Student: The target is the bacterial flagellar secretion chaperone FliS: MNAYTKNARAAYVKKDLENLSREEIVVKLYEALRIRLQAAIEEINDGNIARKAEHLSRGLAIVLELQASLDMEQGGEIAVNLNSLYNYLVSDLVTANLKNDTQKIVEALKVVEPLLEAWTEIARGKKSEARPEGENVEYVASSSQPDLTAINY

The starting design is a 70-residue minibinder: QMSLSDMLSKFRRQVAEDGIEALAAAISFFSPPRREARRRRDDDDDDDDARRARRRARERWLDRVAELEE

Folding the sequences together gives this model.
């Protein structure tokens, strides 16, 4: 893939992003991050260290972009807490990349999932803030398989 | 020093209590400096400058995000 083809692809992706709200773009970043972390686990397990390094480097770049996007003036305490979580993710992923440590990547996914869940709720314009997670209890959703199983890989 | 579990619990509580507005406010694309917007002569000129600055900041942000999605 030459530089000409890469520039054309980047322009195409940017056009799709232009139609999204700010919150939807943040969700896209978290989804891309999750995919990169899951892929890195698989590449370590398969012995593909160069491909793992590519996935973790891209994942790290996504975390840094999210951190740079924080508004510490308007975001108050939640922005401070998010910044601390992003610092954790950066340290964790750097260590995972250095040591090929899938447990560090699993720990990172445990942070990414609730963040992605919260941003997804906002992007959908939902009413979940009035209902704690426990109140959203249906009967056991035994036949439903949410994306929670993706961590197992 | 807060543990990872404490940080996540605090995050979930913050979202549950006032989180929609606070979480949305925590993410921002570039905003123009307020000092440039405080000219006293004509508010229409200040609004146009701020609008152009936000468009440029959004464009730069979209460029970065598009590269990360690659």
């Amino acid at each position: 893939m030459n530089a000409y083809t890469k520039n054309a692809r980047a322009a195409y992706v940017k056009k799709d992003l232009e139609n999204l709200s700010r919150e939807e773009i943040v969700v896209k970043l978290y989804e891309a991050l999750r995919i990169r972390l899951q892929a890195a686990i698989e590449e370590i397990n398969d012995g593909n260290i160069a491909r793992k390094a590519e996935h973790l480097s891209r994942g790290l770049a996504i975390v840094l972009e999210l951190q740079a996007s924080l508004d510490m003036e308007q975001g108050g305490e939640i922005a401070v807490n998010l910044n601390s979580l992003y610092n954790y993710l950066v340290s964790d992923l750097v260590t995972a990349n250095l040591k090929n440590d899938t447990q560090k990547i699993v720990e990172a996914l445990k942070v990414v999932e609730p963040l992605l869940e919260a941003w997804t709720e906002i992007a959908r314009g939902k009413k979940s803030e009035a209902r704690p997670e426990g109140e959203n209890v249906e009967y056991v959703a035994s036949s439903s398989q949410p994306d929670l199983t993706a961590i197992n890989y | 020093q807060m543990s990872l579990s404490d940080m996540l619990s605090k995050f979930r509580r913050q979202v549950a209590e006032d989180g929609i507005e606070a979480l949305a406010a925590a993410i921002s694309f570039f905003s123009p400096p307020r000092r440039e917007a405080r000219r006293r002569r004509d508010d229409d000129d200040d609004d146009d400058d701020a609008r152009r600055a936000r468009r440029r900041a959004r464009e730069r942000w979209l460029d970065r995000v598009a590269e990360l999605e690659e």

What is the site like?

Tutor: It is mostly helical, with hydrophobic target residues such as L17, I25, L29, L85 and L115 among charged ones such as K14, R22 and E65. Every structure and binding change here is computed, reflecting a prediction of each variant's interface rather than a measurement. We compare each variant with the incumbent, the best design so far.

Student: The starting binder has no reliably predicted placement, so E69 in helix 4 has no known partners. Would E69L make the complex more or less stable?

Tutor: Far more stable, by prediction, and it becomes the incumbent. The leucine rests against target L17, K28 and L29. It probably suits this greasy patch, where burying a glutamate's charge would be costly.

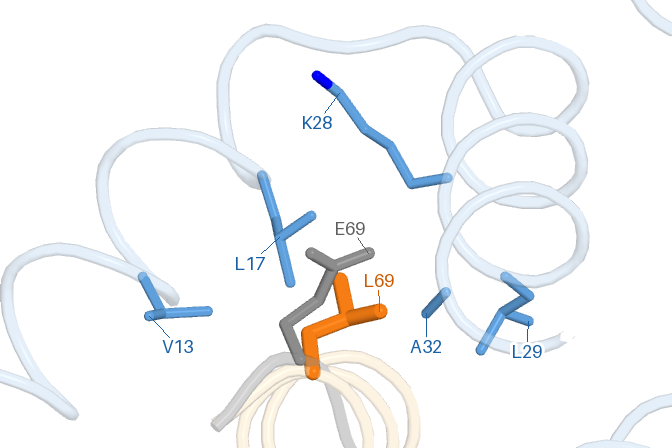
E69L beside target L17, K28 and L29, with the old side chain gray, the new one orange and target residues blue. Dashes in these pictures mark polar contacts in a single prediction; the text counts only contacts that most of the models share.

Student: Binder L4 in helix 1 touches target Y88 and V111, while L62 in helix 4 meets target K14 and E18. Does L4P+L62I make the binder less sticky?

Tutor: No, it is predicted to be stickier, and both mutations carry forward. P4 keeps only Y88, and I62 meets target L17, E18 and I25. Binder L8 gains target P114, while F11 loses target L85. Binder E59 loses both a salt bridge to target K14 and an unfavorable approach to E18. Isoleucine may fit the hydrophobic patch better, but neither mutation is isolated.

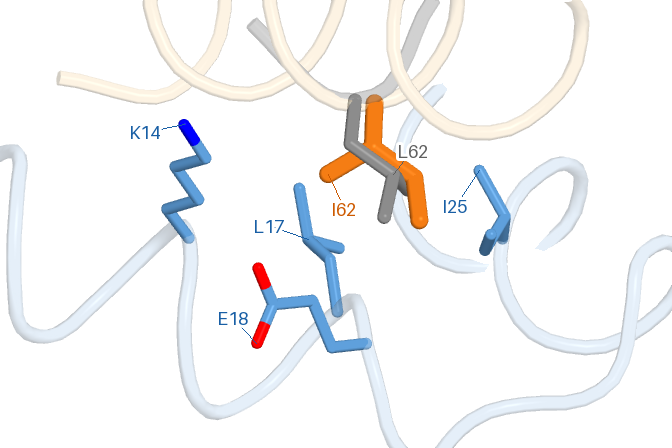
L62I with target K14, L17, E18 and I25.

Student: Binder M7 in helix 1 lies against target S84, L85 and Y88, and its backbone hydrogen-bonds to N81. Does M7L reduce the hold?

Tutor: No, the modelled hold is about the same, so the incumbent stays. Leucine keeps everything except Y88, suggesting that contact is dispensable here.

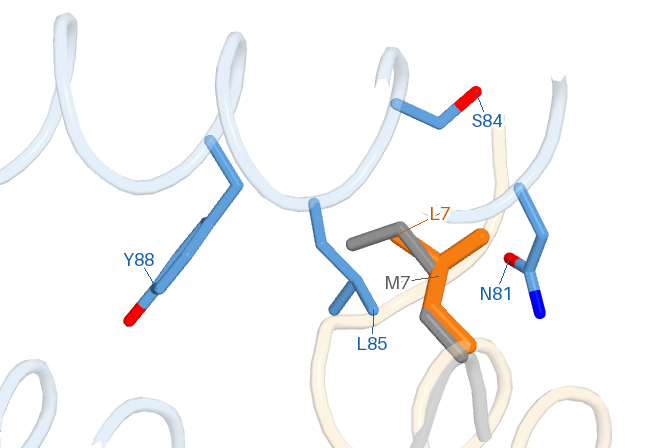
M7L with target N81, S84, L85 and Y88.

Student: The binder's last residue, E70, only grazes target K6, R9, A10, R36 and R58. Is E70M worth synthesizing for tighter binding?

Tutor: Probably not; predicted binding looks unchanged, and we keep E70. Methionine settles against target A10, apparently too peripheral a contact to matter.

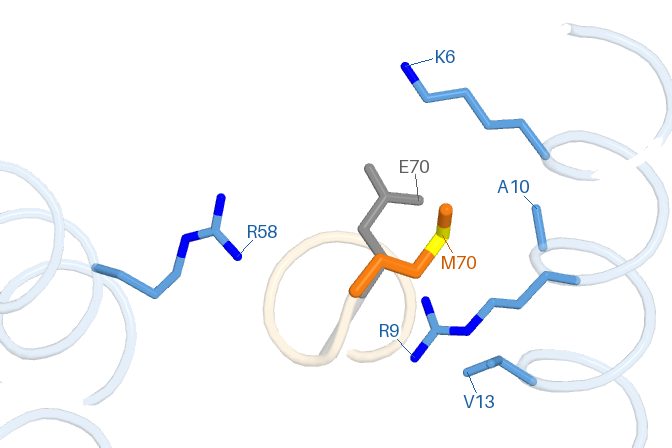
E70M near target K6, R9, A10 and R58.

Student: Binder A24 in helix 2 makes a backbone hydrogen bond to target R22. How does A24L rate as a modification?

Tutor: Most likely neutral by prediction, so it is left out. Leucine keeps the bond and leans on target R22 and E23, but binder L23 loses target A118. These changes may cancel.

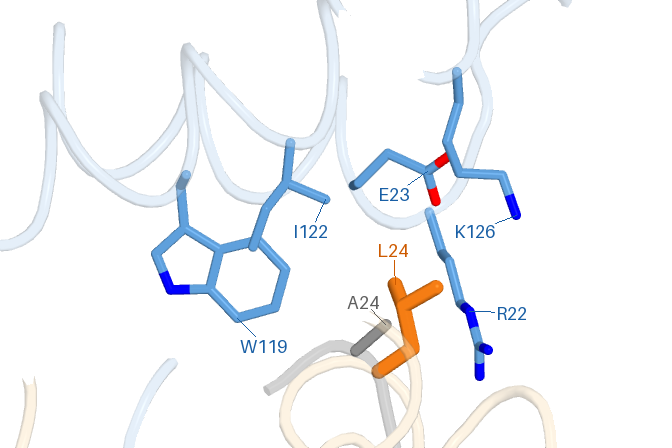
A24L with target R22, E23, W119 and I122.

Student: Binder L8 in helix 1 contacts target L85, V111 and P114, and L69 contacts target V13, L17, K28 and L29. Does L8A+L69F help, hurt or make no difference?

Tutor: It hurts the predicted binding badly, and both are dropped. A8 trades L85 for L115, and F69 adds target A32. Binder R12, V15 and V65 gain contacts, but M7 loses target N81 and S84, and K10 loses N81. Alanine may underfill its space, or the ring may crowd its patch; this pair cannot tell us which.

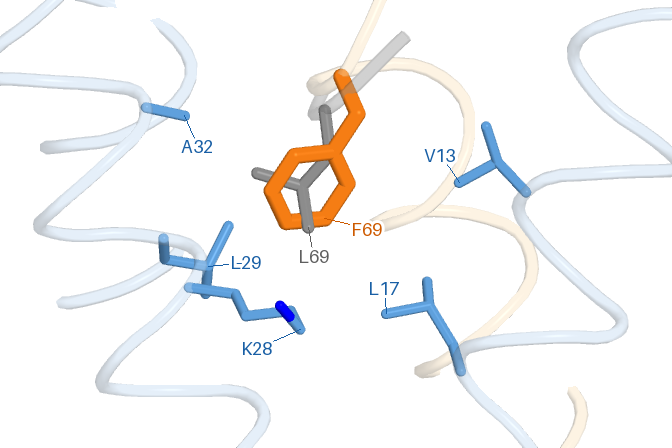
L69F with target V13, L17, K28, L29 and A32.

Student: Binder I27, in a loop, nestles against target R22, V26 and W119. Would I27V make the complex more or less stable?

Tutor: About equally stable in the prediction, so isoleucine stays. Valine keeps V26 and W119 and meets R22 through a backbone hydrogen bond. Either branched hydrophobic residue seems adequate.

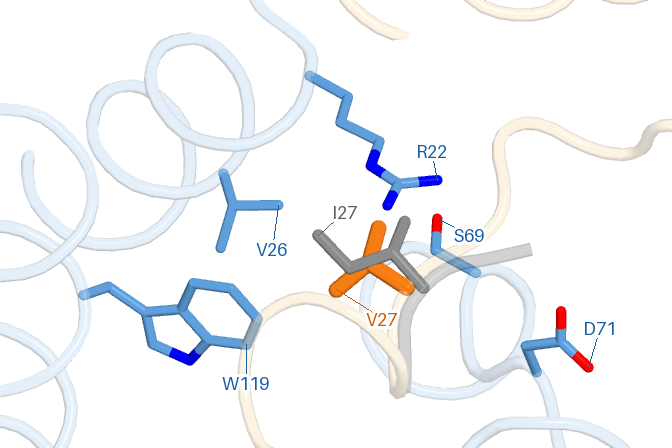
I27V with target R22, V26 and W119.

Student: Binder Q14 in helix 1 touches target I78 and hydrogen-bonds to N81 and the E77 backbone. I62 touches target L17, E18 and I25. Is Q14Y+I62W less sticky?

Tutor: Yes, it is predicted to be less sticky, and is set aside. Y14 hydrogen-bonds to E77 but loses the bond to N81, while W62 reaches no new partners. Binder F11 gains a backbone bond to N81, but K10, R58 and W61 lose contacts with target N81, L20 and R22, respectively. Either bulky ring might be shifting the fit.

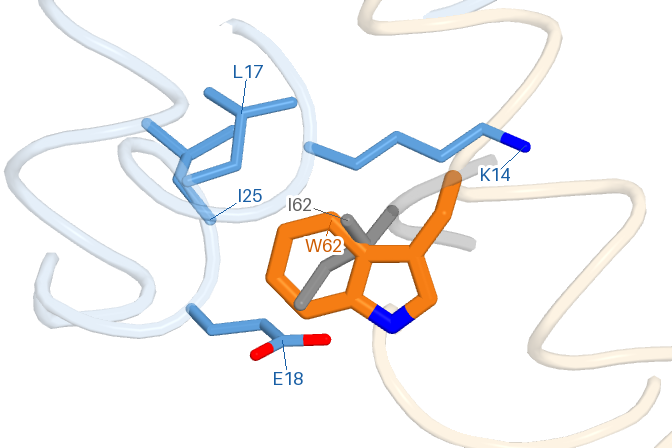
I62W with target K14, L17, E18 and I25.

Student: Binder A25 in helix 2 skims target R22, D71, Q74 and G75. Loop residue S28 touches target D71 and pairs backbones with S69. Does A25S+S28V reduce the hold?

Tutor: No, the expected hold is essentially unaffected, and neither is kept. S25 remains marginal, while V28 loses the backbone bond and only brushes its neighbors. That bond appears dispensable in this variant.

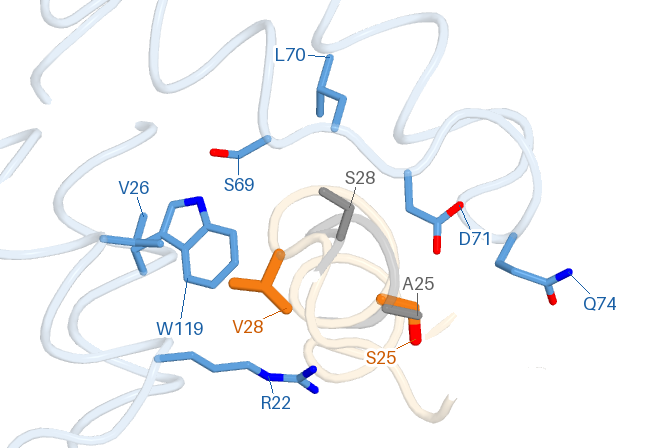
A25S+S28V near target R22, S69, D71 and Q74.

Student: Starting again from that serine and its target partners S69 and D71, is S28N worth making?

Tutor: Probably not, since computed binding is much the same; serine remains. Asparagine preserves both contacts and adds a hydrogen bond to D71. An exposed bond may simply replace one with water.

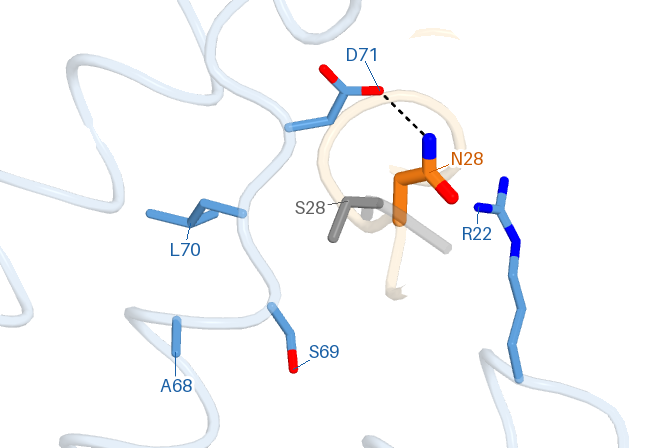
S28N with target S69, L70 and D71.

Student: Binder E70 still has only glancing contacts, including target R9, R36 and R58. How would you rate E70D?

Tutor: Neutral in the prediction, so it is not adopted. Aspartate keeps the charge and remains at the fringe of those arginines, probably too loosely placed to contribute.

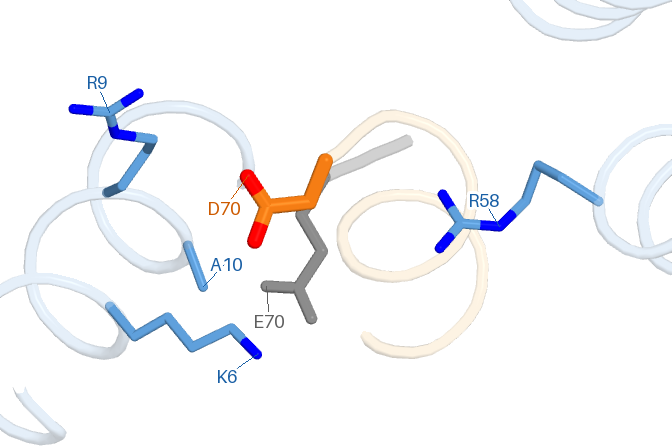
E70D near target K6, R9, A10 and R58.

Student: Binder F29, in a loop, makes scant contact with target A68 and S69. Does F29D help, hurt or do neither?

Tutor: It helps, as predicted binding goes, and becomes the incumbent. Yet D29 lies near the like charge of target D71, and binder S28 stops resting on D71. Binder L8, A24 and I27 gain target L115, I122 and E23, respectively. Replacing an underused hydrophobic ring may let the loop settle differently, but the aspartate's own contacts do not explain the gain.

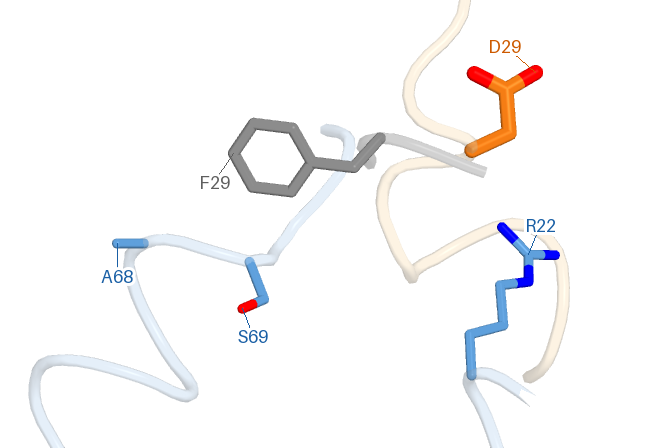
F29D near target R22, A68 and S69.

Student: Binder E70 now grazes target R9, A10, R36 and R58. Would E70A make the complex more or less stable?

Tutor: About equally stable as modelled, so the incumbent stands. Alanine touches target A10, and binder A24 loses target I122. With methionine and aspartate also neutral, neither charge nor size seems important here.

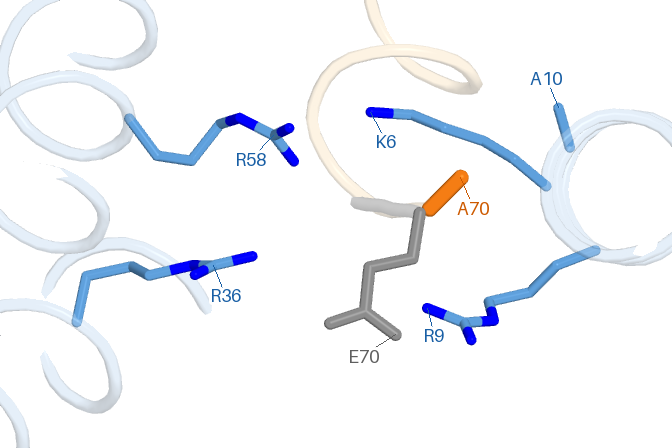
E70A near target R9, A10, R36 and R58.

Student: Binder loop residue S31 has no consistent target partner. Does S31G make the binder less sticky?

Tutor: No, it is predicted to be equally sticky and is not retained. Glycine finds no partner either, and any added flexibility seems harmless. Binder A24 again loses target I122.

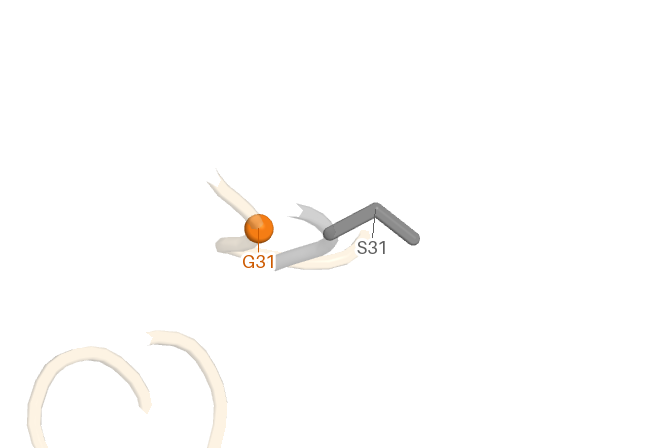
S31G, with no target residue close enough to draw.

Student: Binder S5 in helix 1 also lacks a lasting contact. Does S5E reduce the hold?

Tutor: No, the computed hold is about level, and S5 stays. The glutamate engages nothing steadily, so it probably faces solvent. Binder A24's contact with target I122 disappears again, suggesting that it counts for little.

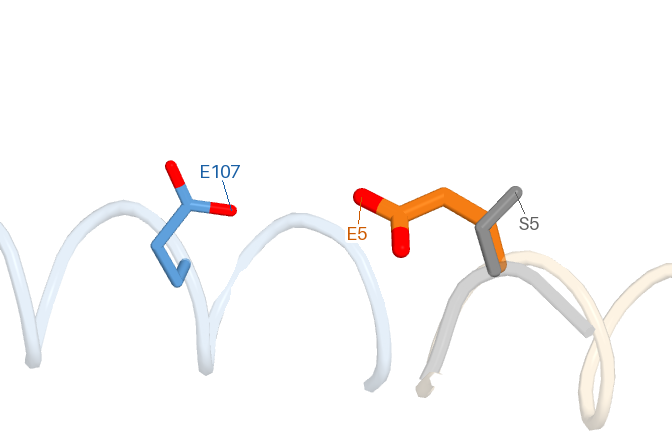
S5E with target E107.

Student: Binder E59 in helix 4 currently has no steady partner. Is E59M worth synthesizing?

Tutor: Probably not; expected binding barely moves, so we keep glutamate. Methionine reaches target E18, whose charged surface likely offers it little, and binder A24 loses target I122.

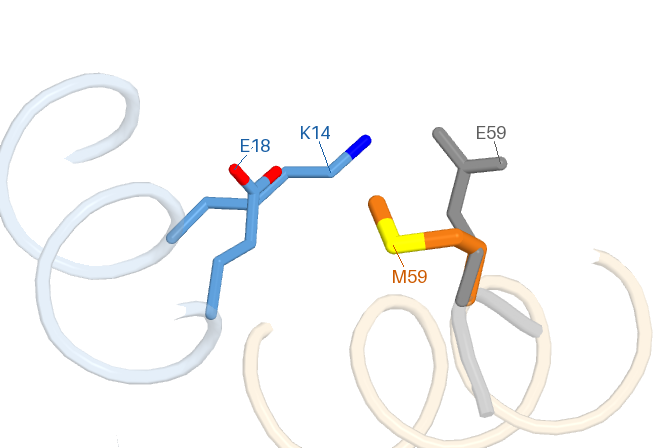
E59M with target K14 and E18.

Student: Binder M7 still contacts target N81, S84, L85 and Y88. How does M7L rate now that D29 is present?

Tutor: Again neutral by prediction, and methionine remains. Leucine gives up Y88 and keeps the rest, so its tolerance seems independent of the loop change.

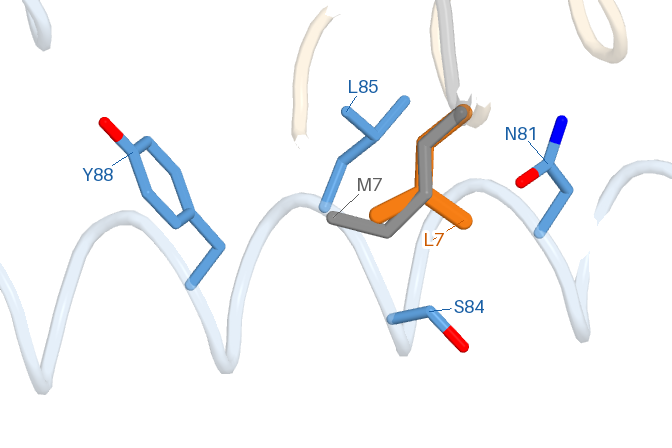
M7L in the D29 background, with target N81, S84, L85 and Y88.

Student: Binder F11 in helix 1 sits against target L82, L115 and A118, while S31 has no steady partner. Does F11I+S31G help, hurt or leave things level?

Tutor: It hurts the predicted binding, so the incumbent stays. I11 touches N81 and L82 but misses L115 and A118, and G31 remains unengaged. Binder M7 loses its bond to target N81, Q14 its bond to the E77 backbone, and L23 its contact with A118. Since S31G alone is neutral, F11I is the likely cause: isoleucine seems too short to span this pocket.

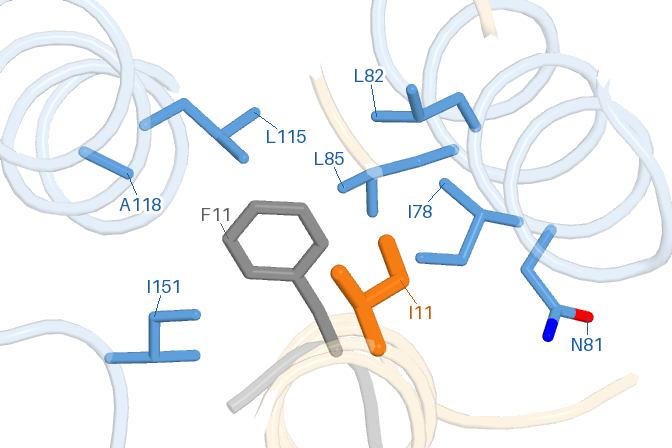
F11I with target N81, L82, L115 and A118.

Student: Which design is best overall?

Tutor: The one carrying L4P+F29D+L62I+E69L, predicted to bind far better than the start and with a confidently modelled interface: QMSPSDMLSKFRRQVAEDGIEALAAAISDFSPPRREARRRRDDDDDDDDARRARRRARERWIDRVAELLE

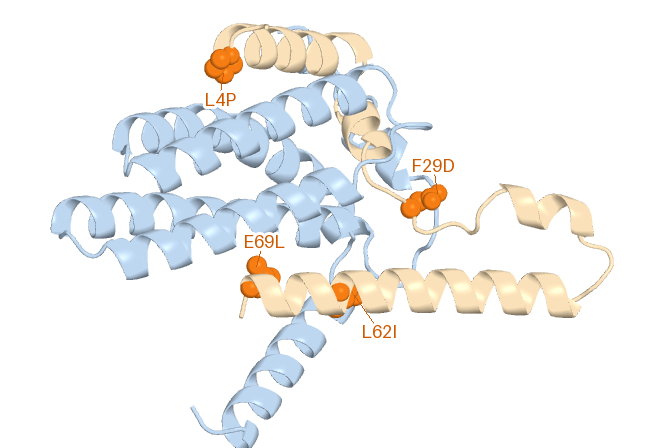
The final complex, with the target pale blue, the binder pale orange and side chains that differ from the start as orange spheres.

Student: What does this target want from a binder?

Tutor: The predictions favor covering two hydrophobic surfaces. Binder helix 4 lays I62, V65 and L69 over target L17, I25 and L29, and leucine in place of glutamate at 69 is the clearest gain. Its edge is polar, with binder D63 and R64 forming salt bridges to target K14 and E65.

Binder helix 1 covers target L82, L85, V111 and L115 with M7, L8 and F11, while Q14 hydrogen-bonds to target E77 and N81. Position 11 appears to need phenylalanine's reach, whereas 7 accepts methionine or leucine. Between these helices, binder 27 takes isoleucine or valine against target V26 and W119, and 29 does better with aspartate than phenylalanine.

The predictions argue against a charge at binder 69 and a smaller side chain at 11. They also disfavor shrinking 8 while enlarging 69, and placing large aromatics at both 14 and 62, though those mutations are judged only in pairs. The substitutions tried at binder 5, 24, 25, 28, 31, 59 and 70 offer no predicted gain, even when they add a contact.